Substitutions in a nanobody modelled against the REDY-like protein HapK

The starting design is a nanobody (VHH) that rests its CDR2 and CDR3 loops against a largely helical face of HapK, a REDY-like protein from Actinomycetota. All structures and effects on binding described here come from computational prediction, not from laboratory measurement. Residues are numbered sequentially along each chain, without an antibody numbering scheme.

Target sequence: MTRVFFFNRLSEGVEGADYERWVREVDYPKARSIPSVRSYEVIRVDGPLRDSGVDYDYIEVVEIEDLDHYRSDLAALPGREEFVTELRSYVGPADAVHGTLIE

Starting nanobody: EVQLVESGGGLVQAGGFLRLSCELRGSTSSGIVSAWFRQAPGKEREFVAGMLFNGSTTEFVKGRFTISRDNAKSTVYLQMSSLKPEDTAIYFCARGFSLLLLARGEGADYWGRGTQVTVSS

Predicted structure:
């Protein structure tokens, strides 16, 4: 059980509401159709919990079977280049990590 | 209250050039995705070119038509070159939130009324 986290910032000049509409109408259908993806959620960051200087606008949370299947599915995704280009127009380069739930 | 106003259409000889303009009135939002479409008599409306708000473009009529913008004027352009009689159509601009959807004729929030382009042989 592998989870992937993407930490994103809105691109300059982008309204959050425009990205969120895109997430609902384009991102969710596309991402959730990937065979190895068990769940996909985008979380709006409403603010820091502490005075820590956190500077992300959105967090993508992906639950996947495993990295090998996920990478294979992404490489075979129809329209991947166009999808990634559009995604990057909304959010800038993300920090990303993957990990395993401690049960 | 958002309105799209196309201009720049007209009659032009084959091999010629034309620049269409699409002025956005009522909003200056930089987050709007723009596209051009065309529709010839008796045919379905088809995607011509689109631009993401970060400036990335996608063009159906490669090498001859270029989409560009002037943010100071809230205007998007379609520069058409090497025009052929088959380019004769009404040209429409559109705004939406996804170029992927606009390219399929979906997801348009606003359409212009269209401007006629006629290319004579």
């Amino acid at each position: 059980m592998t989870r992937v986290f993407f930490f994103n910032r809105l691109s300059e000049g982008v309204e959050g509401a425009d990205y969120e509409r895109w997430v609902r109408e384009v991102d969710y259908p596309k991402a959730r159709s990937i065979p190895s993806v068990r769940s996909y959620e985008v979380i709006r960051v409403d603010g820091p919990l502490r005075d820590s200087g956190v500077d992300y606008d959105y967090i993508e949370v992906v639950e996947i079977e495993d990295l090998d299947h996920y990478r294979s599915d992404l490489a075979a995704l129809p329209g991947r280049e166009e999808f990634v280009t559009e995604l990057r127009s909304y959010v800038g380069p993300a920090d990303a990590v993957h990990g395993t739930l401690i049960e | 209250e958002v309105q799209l106003v196309e201009s720049g259409g007209g009659l032009v000889q084959a091999g010629g050039f034309l620049r269409l303009s699409c002025e956005l009135r009522g909003s200056t939002s930089s987050g709007i995705v723009s596209a051009w479409f065309r529709q010839a008599p008796g045919k379905e409306r088809e995607f011509v070119a689109g631009m993401l708000f970060n400036g990335s473009t996608t063009e159906f009529v490669k090498g001859r038509f270029t989409i560009s913008r002037d943010n100071a004027k809230s205007t998007v352009y379609l520069q058409m070159s090497s025009l052929k009689p088959e380019d004769t159509a009404i040209y429409f601009c559109a705004r939406g939130f996804s170029l992927l959807l606009l390219a399929r004729g979906e997801g348009a929030d606003y359409w212009g009324r269209g401007t006629q382009v006629t290319v004579s042989s």

In CDR3, Phe97 lies against the target's Arg21, Trp22 and Glu25, and its backbone hydrogen-bonds to Tyr90. Ser98 and the backbones of Leu99 and Leu100 hydrogen-bond to target Glu86. Leu100 also rests on the target's Glu82, Phe83 and Glu86, Leu101 meets its Val26, and Asp109 forms a salt bridge with its Arg21. In CDR2, Leu52 covers target Thr85, Glu86 and Ser89, Phe53 reaches Val14 in a target loop, and Asn54 leans on Ser89. Each mutant is made from, and compared with, the best design so far, called the parent sequence.

(1) With D109Y present, the binder's predicted hold on the target stays about the same. In CDR3, the salt bridge to target Arg21 gives way to tyrosine packing against that residue and a hydrogen bond to Asp18, while binder Leu100 loses contact with Glu82. Gains and losses may cancel, and the parent sequence is retained.

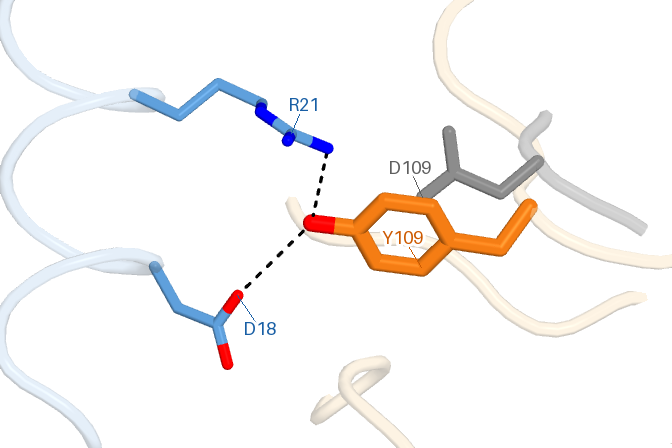
D109Y near target Asp18 and Arg21, with the old side chain in gray, the new one in orange and target residues in blue. In every panel, a dashed line is a polar contact in that particular model; the text counts only contacts that most of the models share.

(2) L52T is predicted to make the nanobody bind worse. Leucine at this CDR2 position covers target Thr85, Glu86 and Ser89, whereas the mutant cannot be placed reliably. The shorter, more polar threonine may suit this helical surface poorly, and it is not kept.

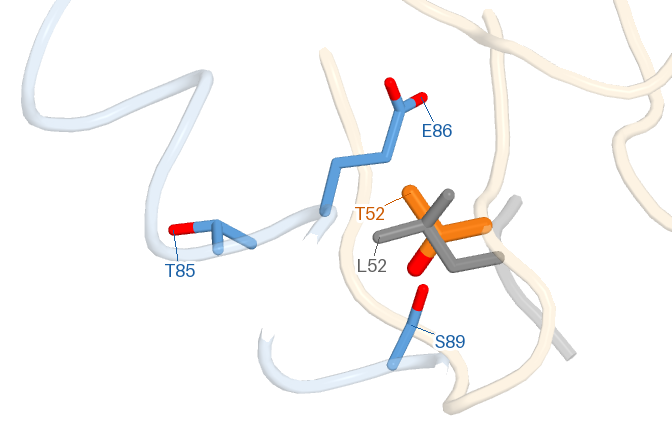
L52T beside target Thr85, Glu86 and Ser89.

(3) The F53Y+L101S mutant should, by prediction, bind less tightly than the parent sequence. It adds a hydroxyl to the CDR2 ring that meets target Val14 and makes the CDR3 residue against Val26 small and polar. Either could disturb a nonpolar contact, but the binding mode is uncertain and their effects cannot be separated. Both are discarded.

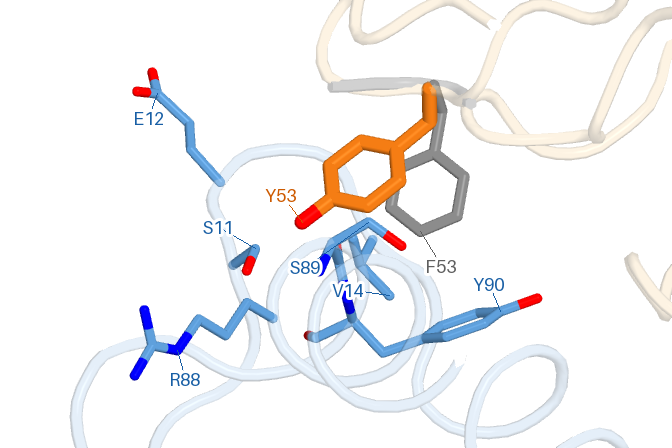
F53Y, with the mutant laid onto the earlier design's pose, near target Val14, Arg88, Ser89 and Tyr90.

(4) In this binder, L52Y+F97R reduces predicted binding. A bulky ring replaces the leucine over target Thr85, Glu86 and Ser89, and a positive charge replaces the phenylalanine against Arg21, Trp22 and Glu25. No dependable arrangement emerges, and this mutant alone cannot show which substitution is responsible. Neither is retained.

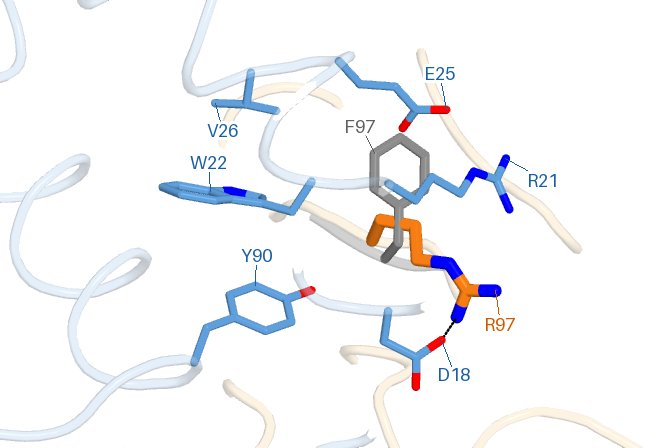
F97R among target Arg21, Trp22, Glu25 and Tyr90.

(5) Modelling S98L suggests poorer binding. Ser98 in CDR3 hydrogen-bonds to target Glu86, and leucine is both larger and without a hydroxyl to offer the carboxylate. Either difference might matter, although the mutant's position on the target is unresolved. Serine stays.

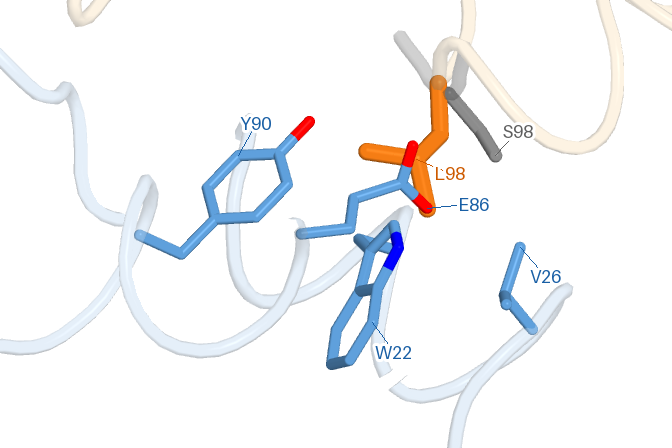
S98L, with the mutant laid onto the earlier design's pose, near target Trp22, Val26, Glu86 and Tyr90.

(6) When L52G is introduced, predicted binding holds roughly steady. Glycine gives up the leucine's packing against target Thr85, Glu86 and Ser89 and makes no lasting contact itself. The contacts do not explain why this is tolerated when threonine is not. The parent sequence keeps Leu52.

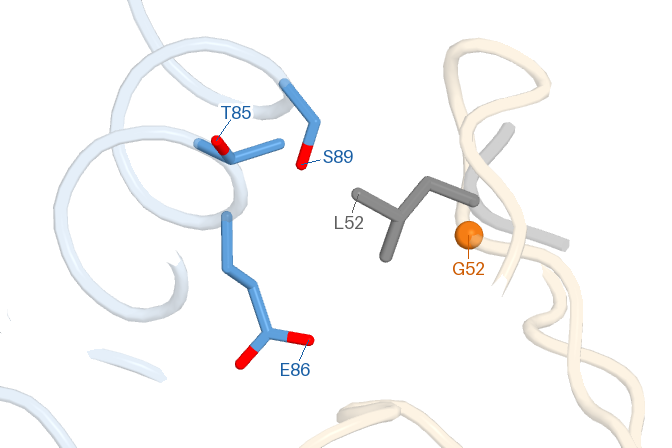
L52G beside target Thr85, Glu86 and Ser89.

(7) Provided S29R is present, the binder's hold is predicted to tighten. Ser29 in CDR1 only grazes target Asp18, whereas arginine forms a salt bridge with it. A long, positively charged side chain appears to turn a marginal contact into a useful one, and this mutant becomes the parent sequence.

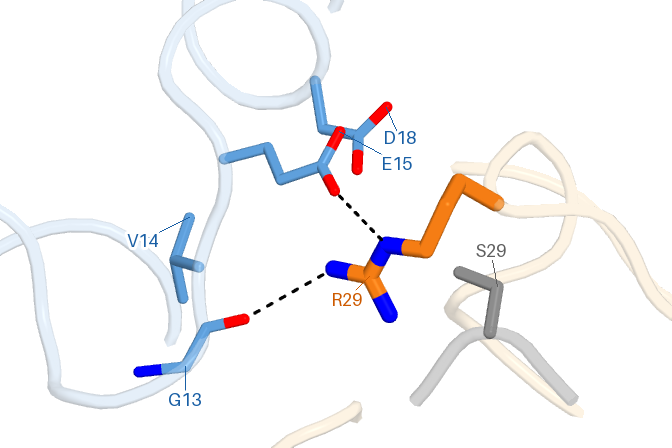
S29R, with the old binder laid onto the new pose, near target Gly13, Val14, Glu15 and Asp18.

(8) L99Y makes the nanobody a poorer binder in the prediction. Leu99 in CDR3 hydrogen-bonds to target Glu86 through its backbone, which tyrosine could in principle also do, yet the mutant has no well-defined placement. The larger ring may disturb the loop's fit, and it is dropped.

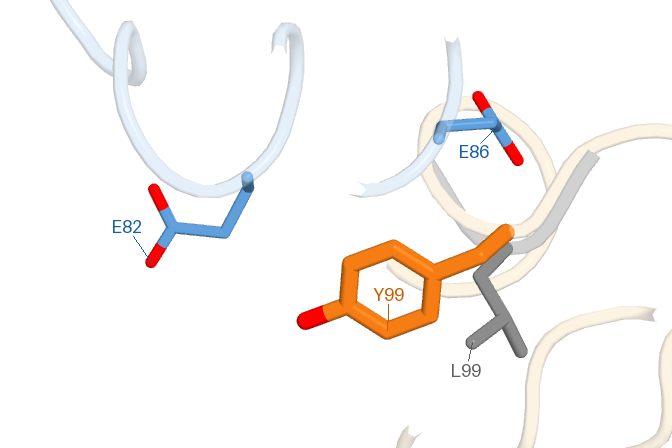
L99Y near target Glu82 and Glu86.

(9) The F53P mutant is expected to bind more tightly than the parent sequence. Phenylalanine here lies against the target's loop residues Gly13 and Val14, while proline rests on the helical Ser89 and Tyr90. Its compact ring and restricted backbone may help CDR2 settle against that helix. Pro53 is carried forward.

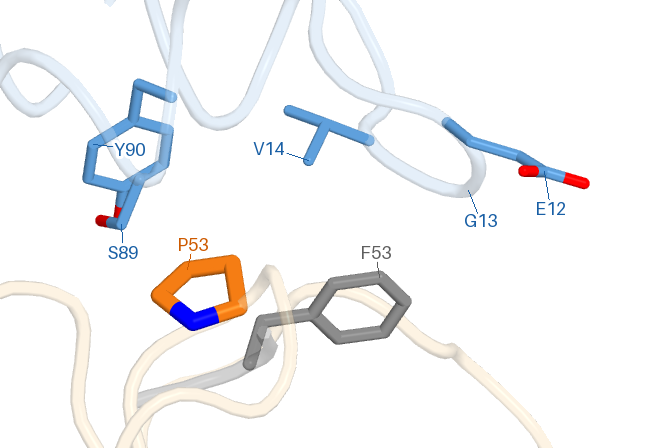
F53P among target Gly13, Val14, Ser89 and Tyr90.

(10) In this binder, A103R+D109Y boosts predicted binding. Neither alanine nor arginine at CDR3 position 103 makes a persistent target contact, and Tyr109 trades the salt bridge with Arg21 for a hydrogen bond to Asp18. Binder Asn54 gains a backbone-to-backbone hydrogen bond with target Ser89, while Leu100 leaves Phe83. Both substitutions make the binder more positive, which may suit this acidic face. D109Y alone was neutral in an earlier background and A103R is untested alone, so neither can take the credit. Both enter the parent sequence.

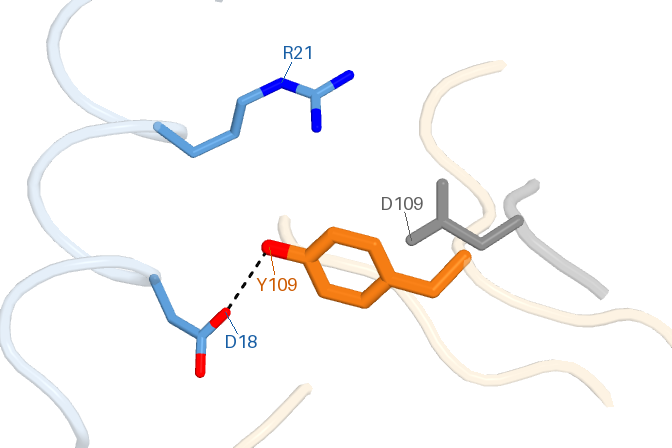
D109Y near target Asp18 and Arg21.

(11) Modelling L52H suggests poorer binding. Histidine still meets target Glu86 and Ser89 but loses Thr85, and the backbone hydrogen bond from binder Leu100 to Glu86 disappears. The flat, polar ring may unsettle the way both loops sit on this helix. Leucine is retained.

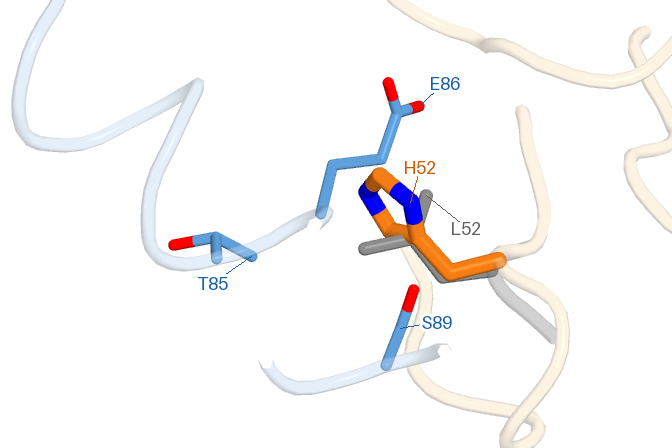
L52H beside target Thr85, Glu86 and Ser89.

(12) When S98V is introduced, predicted binding declines sharply. Valine cannot make the serine's side-chain hydrogen bond to target Glu86, and the complex can no longer be modelled with confidence. As with leucine, lost polarity, added bulk or both may be responsible. The mutant is set aside.

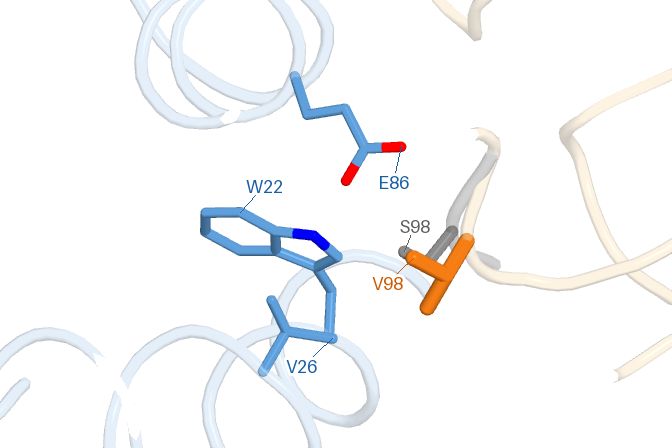
S98V near target Trp22, Val26 and Glu86.

(13) With L52A present, the binder's hold is predicted to loosen greatly. Alanine only brushes target Ser89, leaving Thr85 and Glu86, and binder Asn54 loses its backbone hydrogen bond to Ser89. Lost packing cannot be the whole explanation, since glycine was tolerated, albeit in an earlier parent sequence. Leu52 stays.

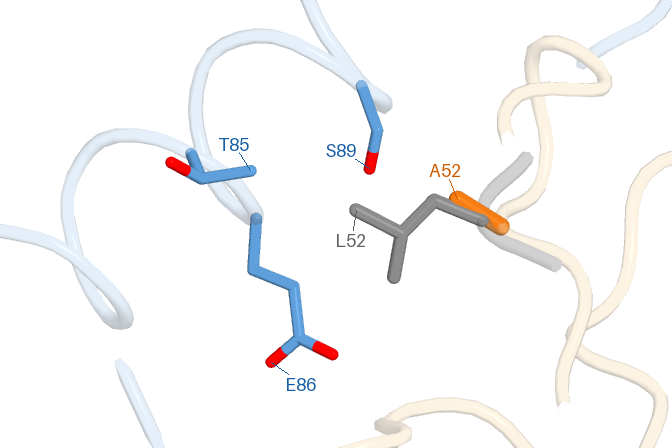
L52A beside target Thr85, Glu86 and Ser89.

(14) P53I is predicted to make the nanobody bind far worse. Isoleucine keeps the contacts with target Ser89 and Tyr90 and adds Val14, but the backbone hydrogen bonds of binder Asn54 to Ser89 and Leu100 to Glu86 are lost. The loop shape that proline supports seems to matter more than extra packing, and proline is kept.

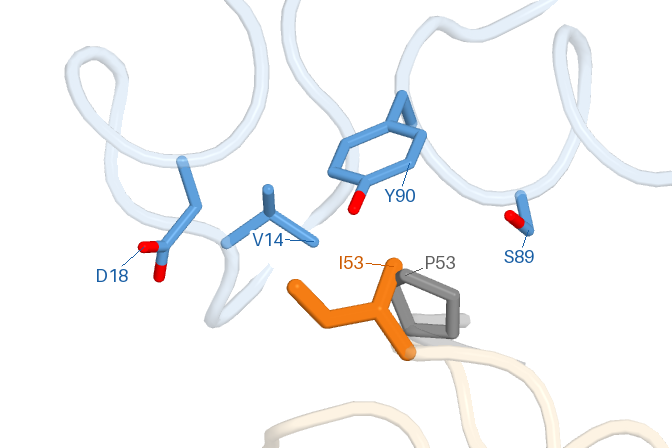
P53I among target Val14, Asp18, Ser89 and Tyr90.

(15) The S98N mutant is expected to bind much less tightly than the parent sequence. Asparagine could in principle replace the serine's hydrogen bond to target Glu86, yet no reliable binding mode is found. Polarity alone appears insufficient, and since every replacement tried is larger, space may be limiting. Serine remains.

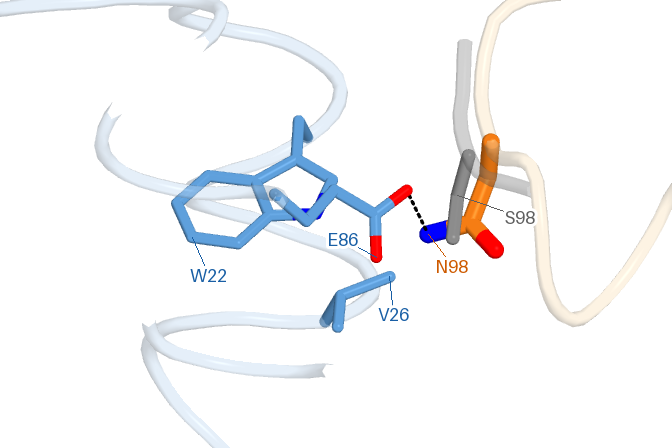
S98N near target Trp22, Val26 and Glu86.

(16) In this binder, F97R alone greatly reduces predicted binding. Phenylalanine lies against target Arg21, Trp22 and Glu25, with a backbone hydrogen bond to Tyr90, whereas the mutant's placement is uncertain. Arginine probably fails to replace the ring's nonpolar packing and may be repelled by Arg21. It is rejected, and may also account for part of the loss with L52Y+F97R.

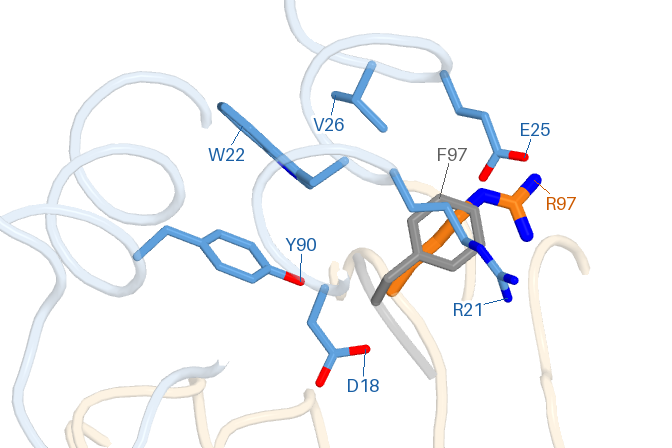
F97R among target Arg21, Trp22, Glu25 and Tyr90.

(17) Modelling the reversion P53F suggests much poorer binding. The ring reaches target Val14 as well as Ser89 and Tyr90, and binder Arg103 gains a salt bridge with Glu82. However, binder Ile32 leaves Asp18, and Asn54 again loses its backbone hydrogen bond to Ser89. As with isoleucine, added contacts seem not to compensate for an altered fit of CDR2, so Pro53 stays.

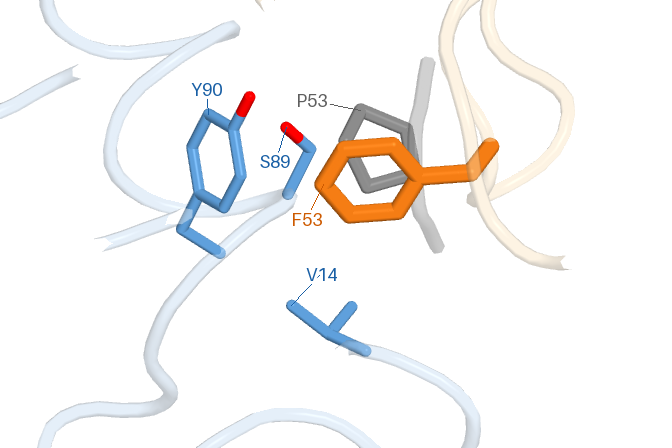
P53F among target Val14, Ser89 and Tyr90.

(18) When L100I is introduced, predicted binding improves. Both side chains at this CDR3 position rest against target Glu82 and Glu86, and the backbone hydrogen bond to Glu86 persists. The contacts therefore do not explain the gain, though branching nearer the backbone might steady the loop. This mutant becomes the parent sequence.

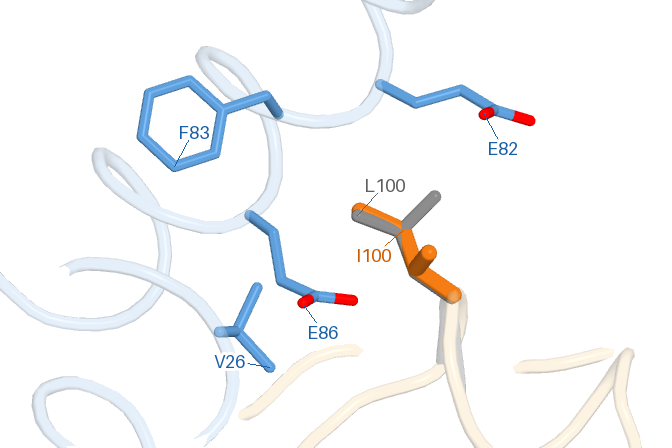
L100I among target Val26, Glu82, Phe83 and Glu86.

(19) With S56T present, the binder's predicted hold is essentially unchanged. Ser56 in CDR2 has no consistent contact with the target, and threonine just grazes Thr85. An extra methyl group at the rim of the interface seems to add little, and it is not adopted.

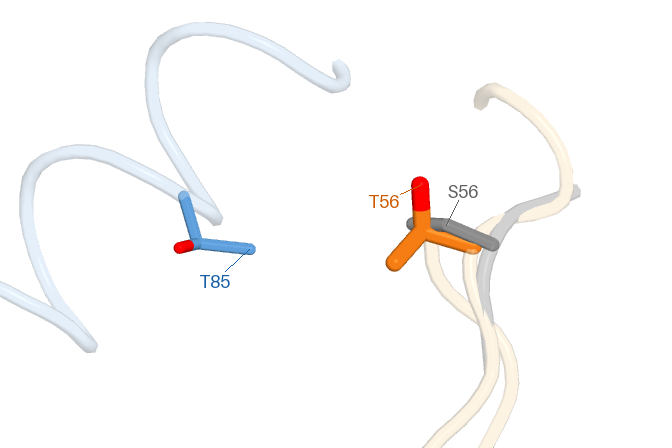
S56T near target Thr85.

The best design overall is the mutant from paragraph 18, which carries S29R+F53P+L100I+A103R+D109Y. It is predicted to bind far better than the starting design, and its interface is modelled with confidence.

Final nanobody: EVQLVESGGGLVQAGGFLRLSCELRGSTRSGIVSAWFRQAPGKEREFVAGMLPNGSTTEFVKGRFTISRDNAKSTVYLQMSSLKPEDTAIYFCARGFSLILLRRGEGAYYWGRGTQVTVSS

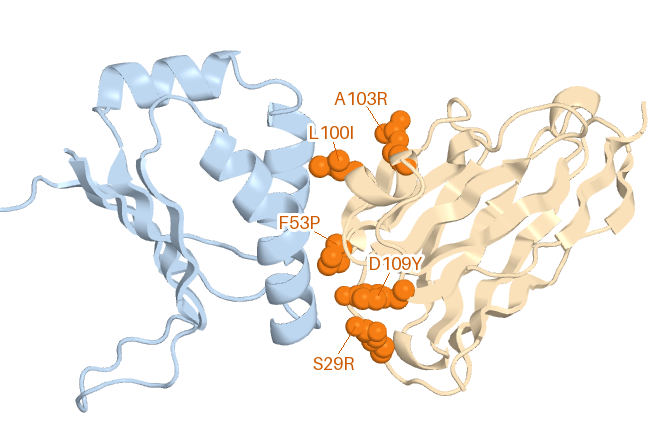
The final complex, with the target in pale blue, the binder in pale orange and the side chains that differ from the start as orange spheres.

Against this target, the predictions favor a CDR3 that spans the helical face. Binder position 97 suits an aromatic ring against the target's Arg21, Trp22 and Glu25, and position 98 a small hydroxyl directed at Glu86. The backbones of Leu99 and Ile100 also engage Glu86, with isoleucine preferred to leucine at 100. Leu101 supplies a nonpolar contact with target Val26, although it is never tested alone.

In CDR2, the predictions favor leucine at 52 over the target's Thr85, Glu86 and Ser89, with glycine an unexplained neutral alternative, and proline at 53 against Ser89 and Tyr90. Target Asp18 is well served by a positive charge at binder position 29 and is also contacted by Ile32 and Tyr109; the benefit of Tyr109 is seen only together with Arg103. The modelled results argue against arginine at 97, larger residues at 98, tyrosine at 99, threonine, histidine or alanine at 52, and bulky side chains at 53 that gain packing at the expense of backbone hydrogen bonds.